Engineer: The target is a GNAT family acetyltransferase from the Terrabacteria group: MKDLLQYRNELLCGEKITLRGTTAEDEAILAKWWNEETMLLGNRSRIVPTFTEENSSLFHSWSSNQARTGFGLTIENKQGEVVGHITAFNLSMPEMIATIGILVGPEHQGKGYGTEAMRKAIRICFEELNAHKVELNVFSYNENAIKMYEKVGFVLEGRRRAASYHHGQFYDVLTMGILREEYFSR

The starting minibinder is: MARRYREMTEAEYRASEARIDELLRLAKRKGLDSPEFQRRYRAWREEFGNPGQFLLFLDRLGRALES

In silico complex, binder last:
Amino acid sequence: MKDLLQYRNELLCGEKITLRGTTAEDEAILAKWWNEETMLLGNRSRIVPTFTEENSSLFHSWSSNQARTGFGLTIENKQGEVVGHITAFNLSMPEMIATIGILVGPEHQGKGYGTEAMRKAIRICFEELNAHKVELNVFSYNENAIKMYEKVGFVLEGRRRAASYHHGQFYDVLTMGILREEYFSR
Amino acid sequence: MARRYREMTEAEYRASEARIDELLRLAKRKGLDSPEFQRRYRAWREEFGNPGQFLLFLDRLGRALES
Repeated sequence: MKDLLQYRNELLCGEKITLRGTTAEDEAILAKWWNEETMLLGNRSRIVPTFTEENSSLFHSWSSNQARTGFGLTIENKQGEVVGHITAFNLSMPEMIATIGILVGPEHQGKGYGTEAMRKAIRICFEELNAHKVELNVFSYNENAIKMYEKVGFVLEGRRRAASYHHGQFYDVLTMGILREEYFSR
Repeated sequence: MARRYREMTEAEYRASEARIDELLRLAKRKGLDSPEFQRRYRAWREEFGNPGQFLLFLDRLGRALES
């Protein structure tokens, strides 16, 4: 049987990042980035910004970890800086499909933080949460995110044509997923 | 049981947090390999098997024992 500290390190600690519980100080930083990411990349289907105070409450809710349907964790680098946040949600019987959301602060992108955090979240979903499937949505113009998702094992499953309106244009929304048997056969 | 896939009640949340605090104190006093810690840890996991609470417990455990 694995020792609890070893298991904690396997689930939460990578070479570049540690996943940890979210603090109130994190929530303020994440809330500011959330508006920036929503306005620039449209990580969600809605592009209307929300007040920073309300975004802090949203991250607080996502990070309380009181629901049995997922988790929310801060991404911290080895220097102790907040670099992002990762969530899994909507996990429920009978399908057991988890949806993952990830945010990496603009100044922290391109450093492999998102890749490591995503790999840890995928592992948690399959090995601890017993997910059948992990999935996400991504806008077709977000080429860097799509490349990263493919690198960690996501497979394109569908394209919702002209499903998101952003900066005066319609864009496709891609659906990507990983099946449990794909994860465990690697 | 259906309760493993529903949101915790406030009472369940408070009980789980109290057990986590007890587990952390016990881990510091007697170590992770002690029979008392192992028994209480397993009981907590079985009674409150919330994945998010478990992840927070692991995070807090690692931080508590690093000092």

Analyst: Every structure and outcome here is a computed prediction, with no experiment behind it.

Engineer: Take L32I+G49E+L55A. Binder L32 rests on target L5, G49 grazes target R68, and L55 packs against target F71 and I124. Quick sanity check on the prediction: gain, loss, or wash?

Analyst: A large loss, with no reliable bound pose, so the starting design stays the parent sequence. Alanine may leave a gap against those hydrophobic residues, but any of the three changes could be responsible.

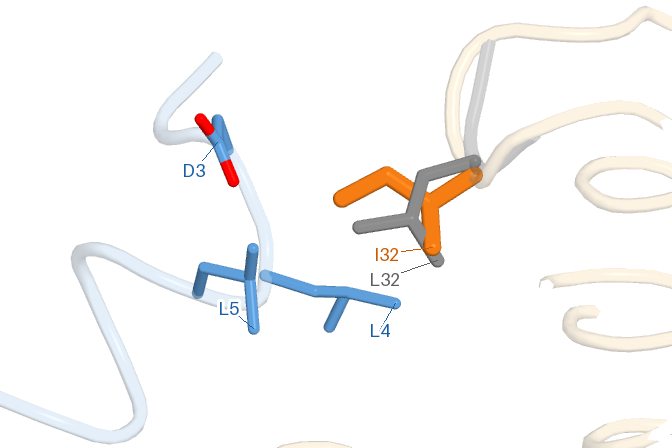
L32I overlaid on the parent's pose near target D3, L4 and L5, with the old side chain gray, the new one orange and target residues blue. Each close-up shows one of several predicted models, with close polar atoms joined by dashes; a bond that most other predictions lack is treated as absent in the text.

Engineer: Binder loop residue N50 hydrogen-bonds to the backbone of target Q66 and A67. Is N50Y a stronger binder in the predictions?

Analyst: Yes, stronger, and it becomes the parent sequence. Tyrosine trades those bonds for packing against target Q66, A67 and R68, while binder P51 also reaches R68. A broad ring probably covers this target loop better than a small amide does.

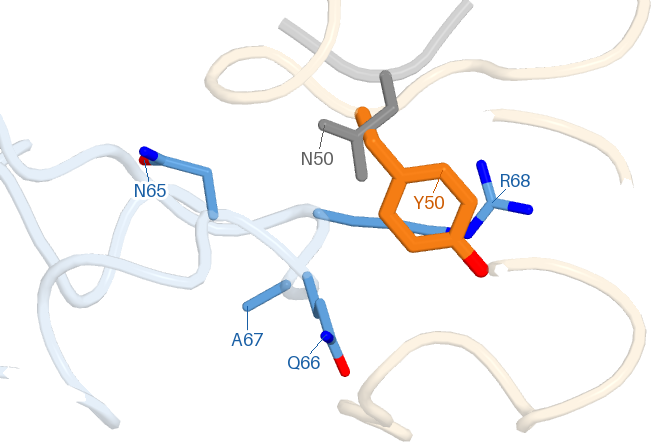
N50Y beside target N65, Q66, A67 and R68.

Engineer: L58, in the binder's third helix, sits against target L4 and R8. Is L58R predicted to bind the target more strongly?

Analyst: No, it appears to bind far more weakly, with no dependable pose, and we drop it. Arginine likely fits poorly in a leucine-sized space and brings a positive charge next to target R8.

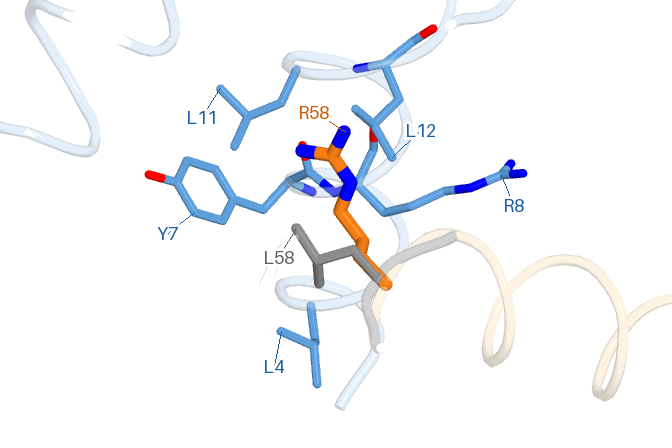
L58R overlaid on the parent's pose among target L4, Y7, R8, L11 and L12.

Engineer: Binder loop residue M8 packs against target Q66, and their backbones hydrogen-bond. Is M8D a predicted gain, loss, or wash?

Analyst: A wash, so methionine stays. Aspartate keeps no stable hold on the target, but binder E12 gains a salt bridge to target R68 and binder L55 reaches target L73. Those shifts may offset what is lost.

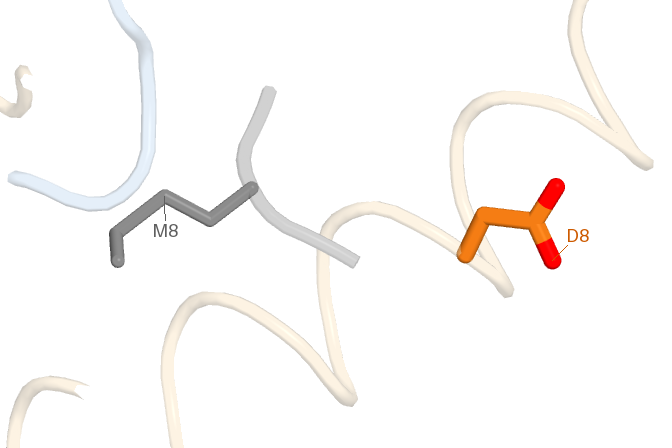
M8D with the old binder overlaid on the new pose and no target residue near enough to draw.

Engineer: Binder L61, in the third helix, lies against target L4 and L5. Should we expect L61K to be a stronger binder?

Analyst: No, it's predicted to be much weaker, and no convincing complex emerges. Covering two leucines with lysine would probably bury a charge without a partner. We keep L61.

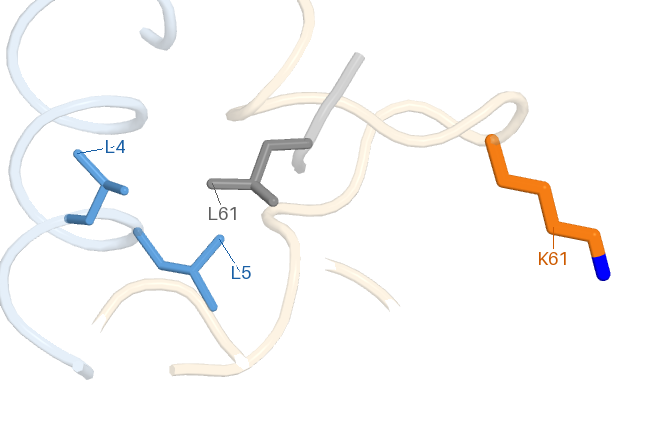
L61K overlaid on the parent's pose beside target L4 and L5.

Engineer: In R3L+D33L+L55Q, binder R3 skims target S92 and M93, D33 hydrogen-bonds to the backbone of target M1, and L55 covers target F71 and I124. Is this mutant predicted to bind more strongly?

Analyst: No, it appears far weaker and has no reliable pose, so none of these carries forward. A polar glutamine on a hydrophobic patch is a plausible cause, though removing D33's hydrogen bond or changing R3 could also matter.

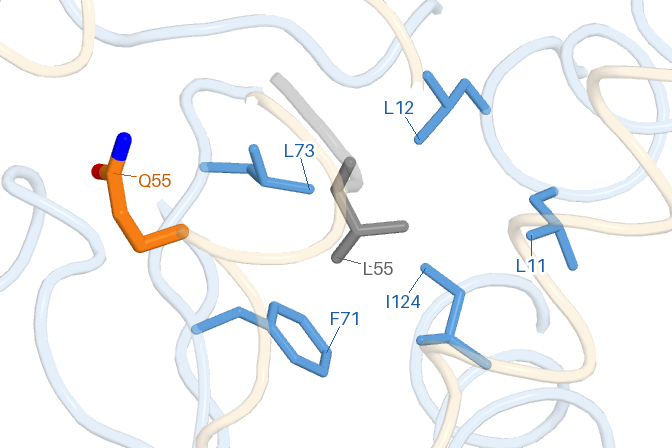
L55Q overlaid on the parent's pose near target L11, L12, F71, L73 and I124.

Engineer: What about L32W+L55Q+L61K? Those binder leucines touch target L5, the F71 and I124 patch, and L4 and L5, respectively. Predicted gain, loss, or wash?

Analyst: A large loss, again without a trustworthy pose, and the parent sequence stands. L61K was that damaging alone, so this says little about the other two changes.

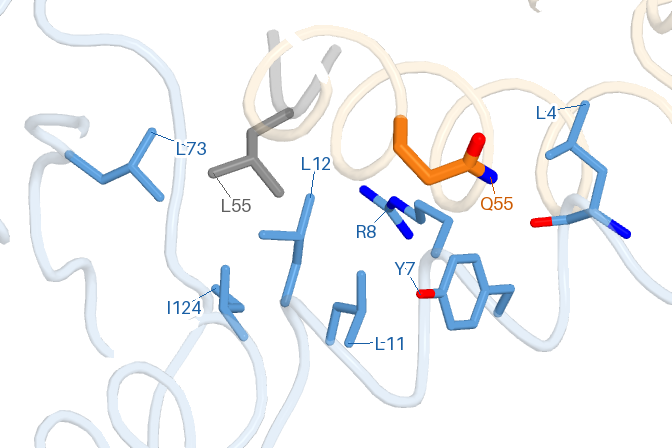
L55Q overlaid on the parent's pose among target L4, Y7, R8, L11, L12, L73 and I124.

Engineer: Binder loop residue Y5 leans on target T69 and S92. Does Y5R come out as a stronger binder?

Analyst: Yes, it's predicted to be stronger, and it joins N50Y in the parent sequence. The arginine has no persistent contact with the target, so the contacts don't explain the gain.

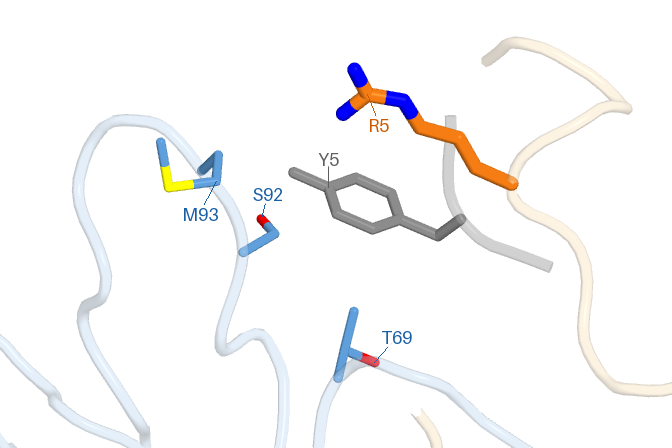
Y5R near target T69, S92 and M93.

Engineer: F37, in the binder's second helix, packs against target L4. Is F37H predicted to bind more strongly?

Analyst: No, it appears to bind more weakly, so phenylalanine stays. Histidine loses hold of L4, and binder Q53 loses its hydrogen bond to the backbone of target S64. The smaller, more polar ring is probably a poorer cover for leucine.

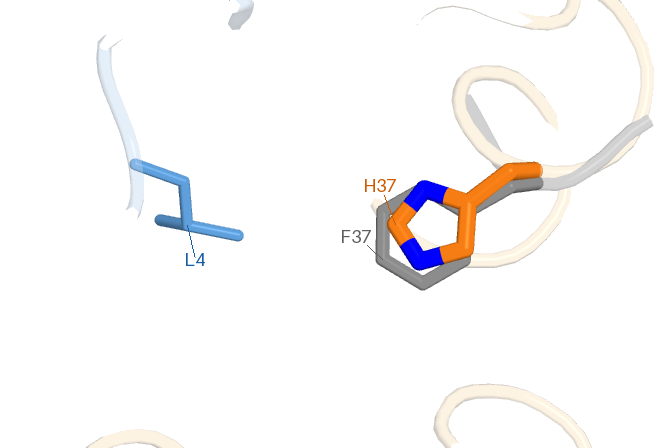
F37H beside target L4.

Engineer: D59, in the binder's third helix, forms a salt bridge with target R8, packs against R20 and hydrogen-bonds to G21's backbone. What's the prediction for D59A: gain, loss, or wash?

Analyst: A loss, and we keep aspartate. Alanine only brushes target R8, L12, L19 and R20. A carboxylate likely suits this spot because it can both offset the nearby arginines and accept a backbone hydrogen bond, and a methyl group does neither.

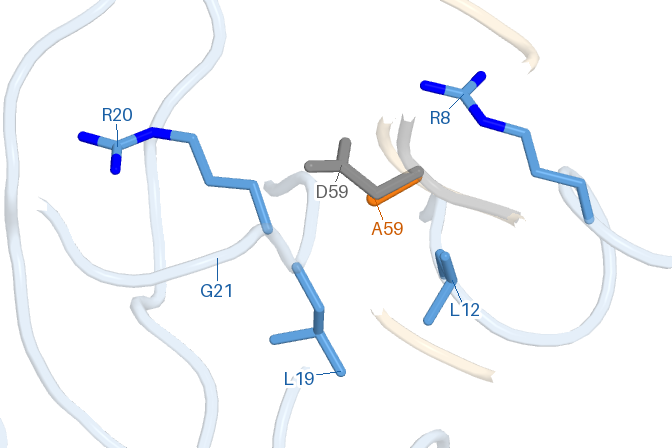
D59A among target R8, L12, L19, R20 and G21.

Engineer: Consider R4H+R6L+Y13R. Binder loop residues R4 and R6 have no lasting target contact, and Y13, in the first helix, rests on target Q66. Is this a stronger binder as modelled?

Analyst: Yes, stronger, and all three changes enter the parent sequence. Binder H4 stays off the target, L6 pairs its backbone with target R68's, and R13 packs against target S64 and Q66. Binder M8 adds a backbone hydrogen bond to Q66. A closer fit along that target loop may explain the gain, but no single change can take the credit.

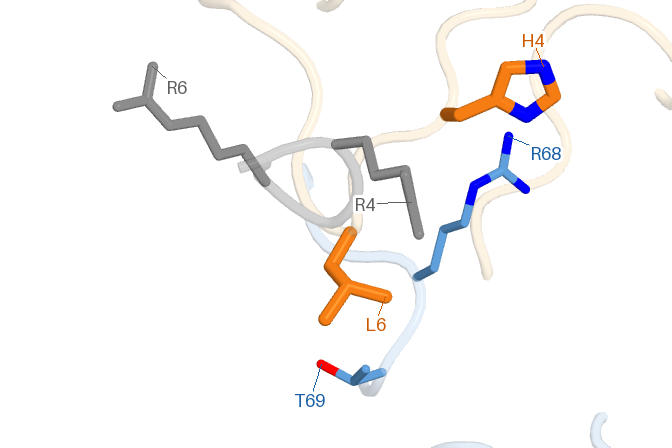
R6L and R4H near target R68 and T69.

Engineer: Binder Y50 lies across target Q66, A67 and R68. Is the reversion Y50N predicted to bind more strongly?

Analyst: No, it appears weaker, so tyrosine stays. Asparagine regains its bonds to the backbone of Q66 and A67, but the ring's packing goes, as does binder G49's backbone bond to R68. Both directions of the swap suggest that covering this loop is worth more than asparagine's bonds.

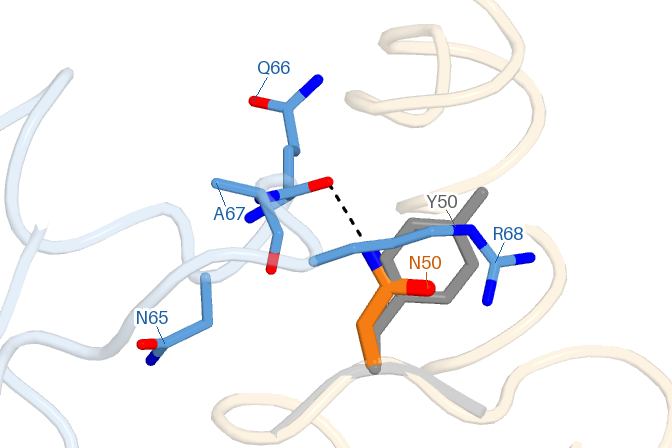
Y50N beside target N65, Q66, A67 and R68.

Engineer: Binder loop residue F48 makes no consistent target contact. Quick check on F48N: predicted gain, loss, or wash?

Analyst: A wash, and the parent sequence is unchanged. Asparagine doesn't engage the target either, though binder L56 picks up target N65. This side chain seems to contribute little to the interface.

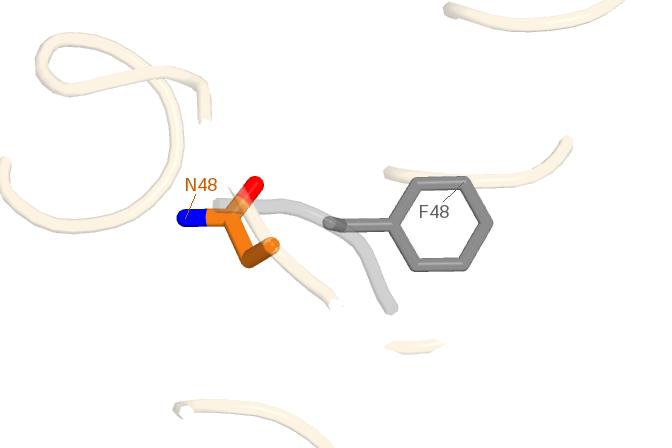
F48N, with no target residue near enough to draw.

Engineer: Back to binder L58, which packs against target L4 and R8. Is L58Y expected to be a stronger binder?

Analyst: No, it's predicted to be much weaker, and leucine stays. Tyrosine touches target Y7, R8 and L11 and makes a backbone hydrogen bond with R8, but it leaves L4, and binder F54 loses target Y7. Together with L58R, that suggests the site suits a compact hydrophobic side chain, and that a bigger one disrupts the fit even when it finds new contacts.

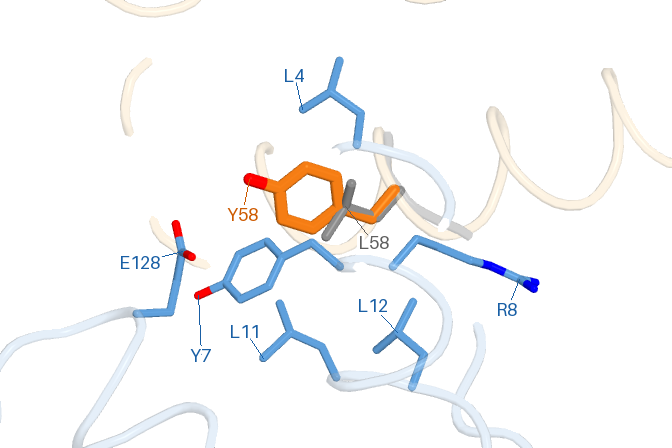
L58Y among target L4, Y7, R8, L11, L12 and E128.

Engineer: In T9H+Y41M+F54H, binder T9 grazes target Q66, Y41 packs against target M1 and L4, and F54 against target Y7 and E128. Is this mutant predicted to bind more strongly?

Analyst: No, it appears far weaker and is set aside. Binder H9 still just grazes Q66, M41 only brushes L4, and H54 has no stable contact. Binder R45 also loses its salt bridge to target E128. Lost aromatic packing is a likely cause, but the changes can't be separated here.

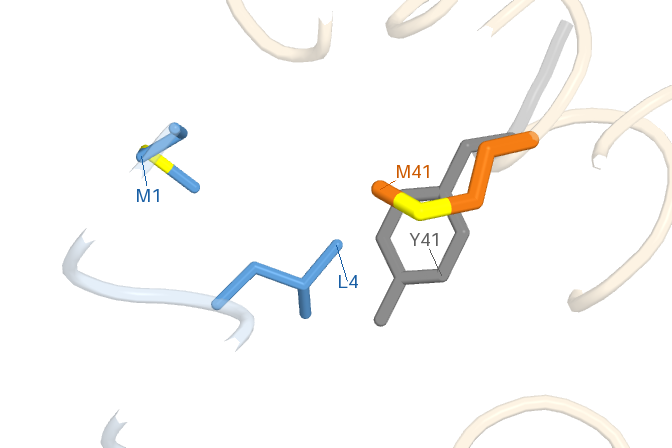
Y41M beside target M1 and L4.

Engineer: And Y41L alone, replacing that second-helix tyrosine against target M1 and L4? Predicted gain, loss, or wash?

Analyst: A wash, so tyrosine stays. Leucine makes only glancing contact with L4, but binder L32 now packs there and may compensate. The ring at 41 seems dispensable, which points toward F54H in the previous mutant without proving it.

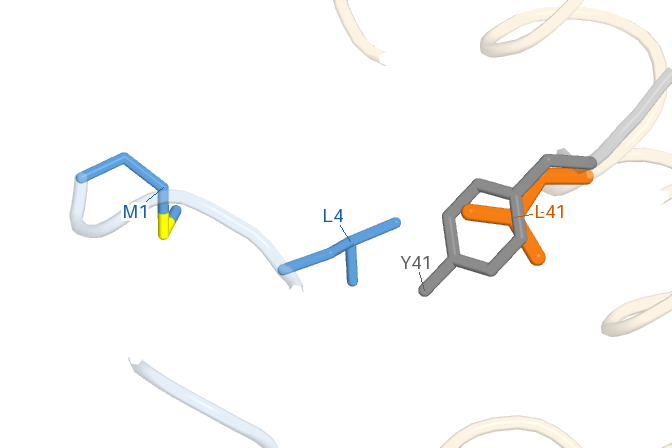
Y41L beside target M1 and L4.

Engineer: Which design comes out best overall?

Analyst: The one carrying R4H+Y5R+R6L+Y13R+N50Y. It has a confidently modelled interface and is predicted to bind far better than the start: MARHRLEMTEAERRASEARIDELLRLAKRKGLDSPEFQRRYRAWREEFGYPGQFLLFLDRLGRALES

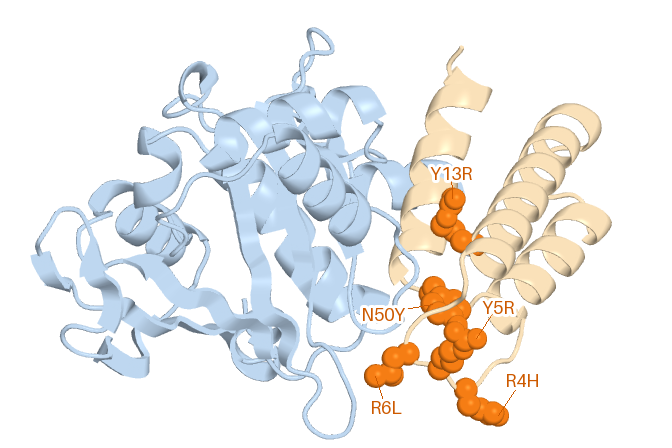
The final complex, with the target pale blue, the binder pale orange and side chains that differ from the start as orange spheres.

Engineer: So what does this target want from a binder?

Analyst: The predictions favor hydrophobic cover for target L4 and L5, with leucine at binder 58 and 61 and phenylalanine at 37. Avoid charge at 58 or 61, extra bulk at 58, and histidine at 37. Binder L55 against target F71, L73 and I124, and F54 against Y7 and E128, also look worth keeping, though neither was changed alone.

Near target R8, R20 and G21, they favor aspartate at binder 59 over alanine. Along the target loop from S64 to R68, they favor tyrosine at 50, with the backbones of binder 6 and 8 pairing with the loop and R13 alongside. Arginine is preferred to tyrosine at binder 5 for reasons that remain unclear, while positions 8, 41 and 48 each tolerate a substitution with no predicted benefit.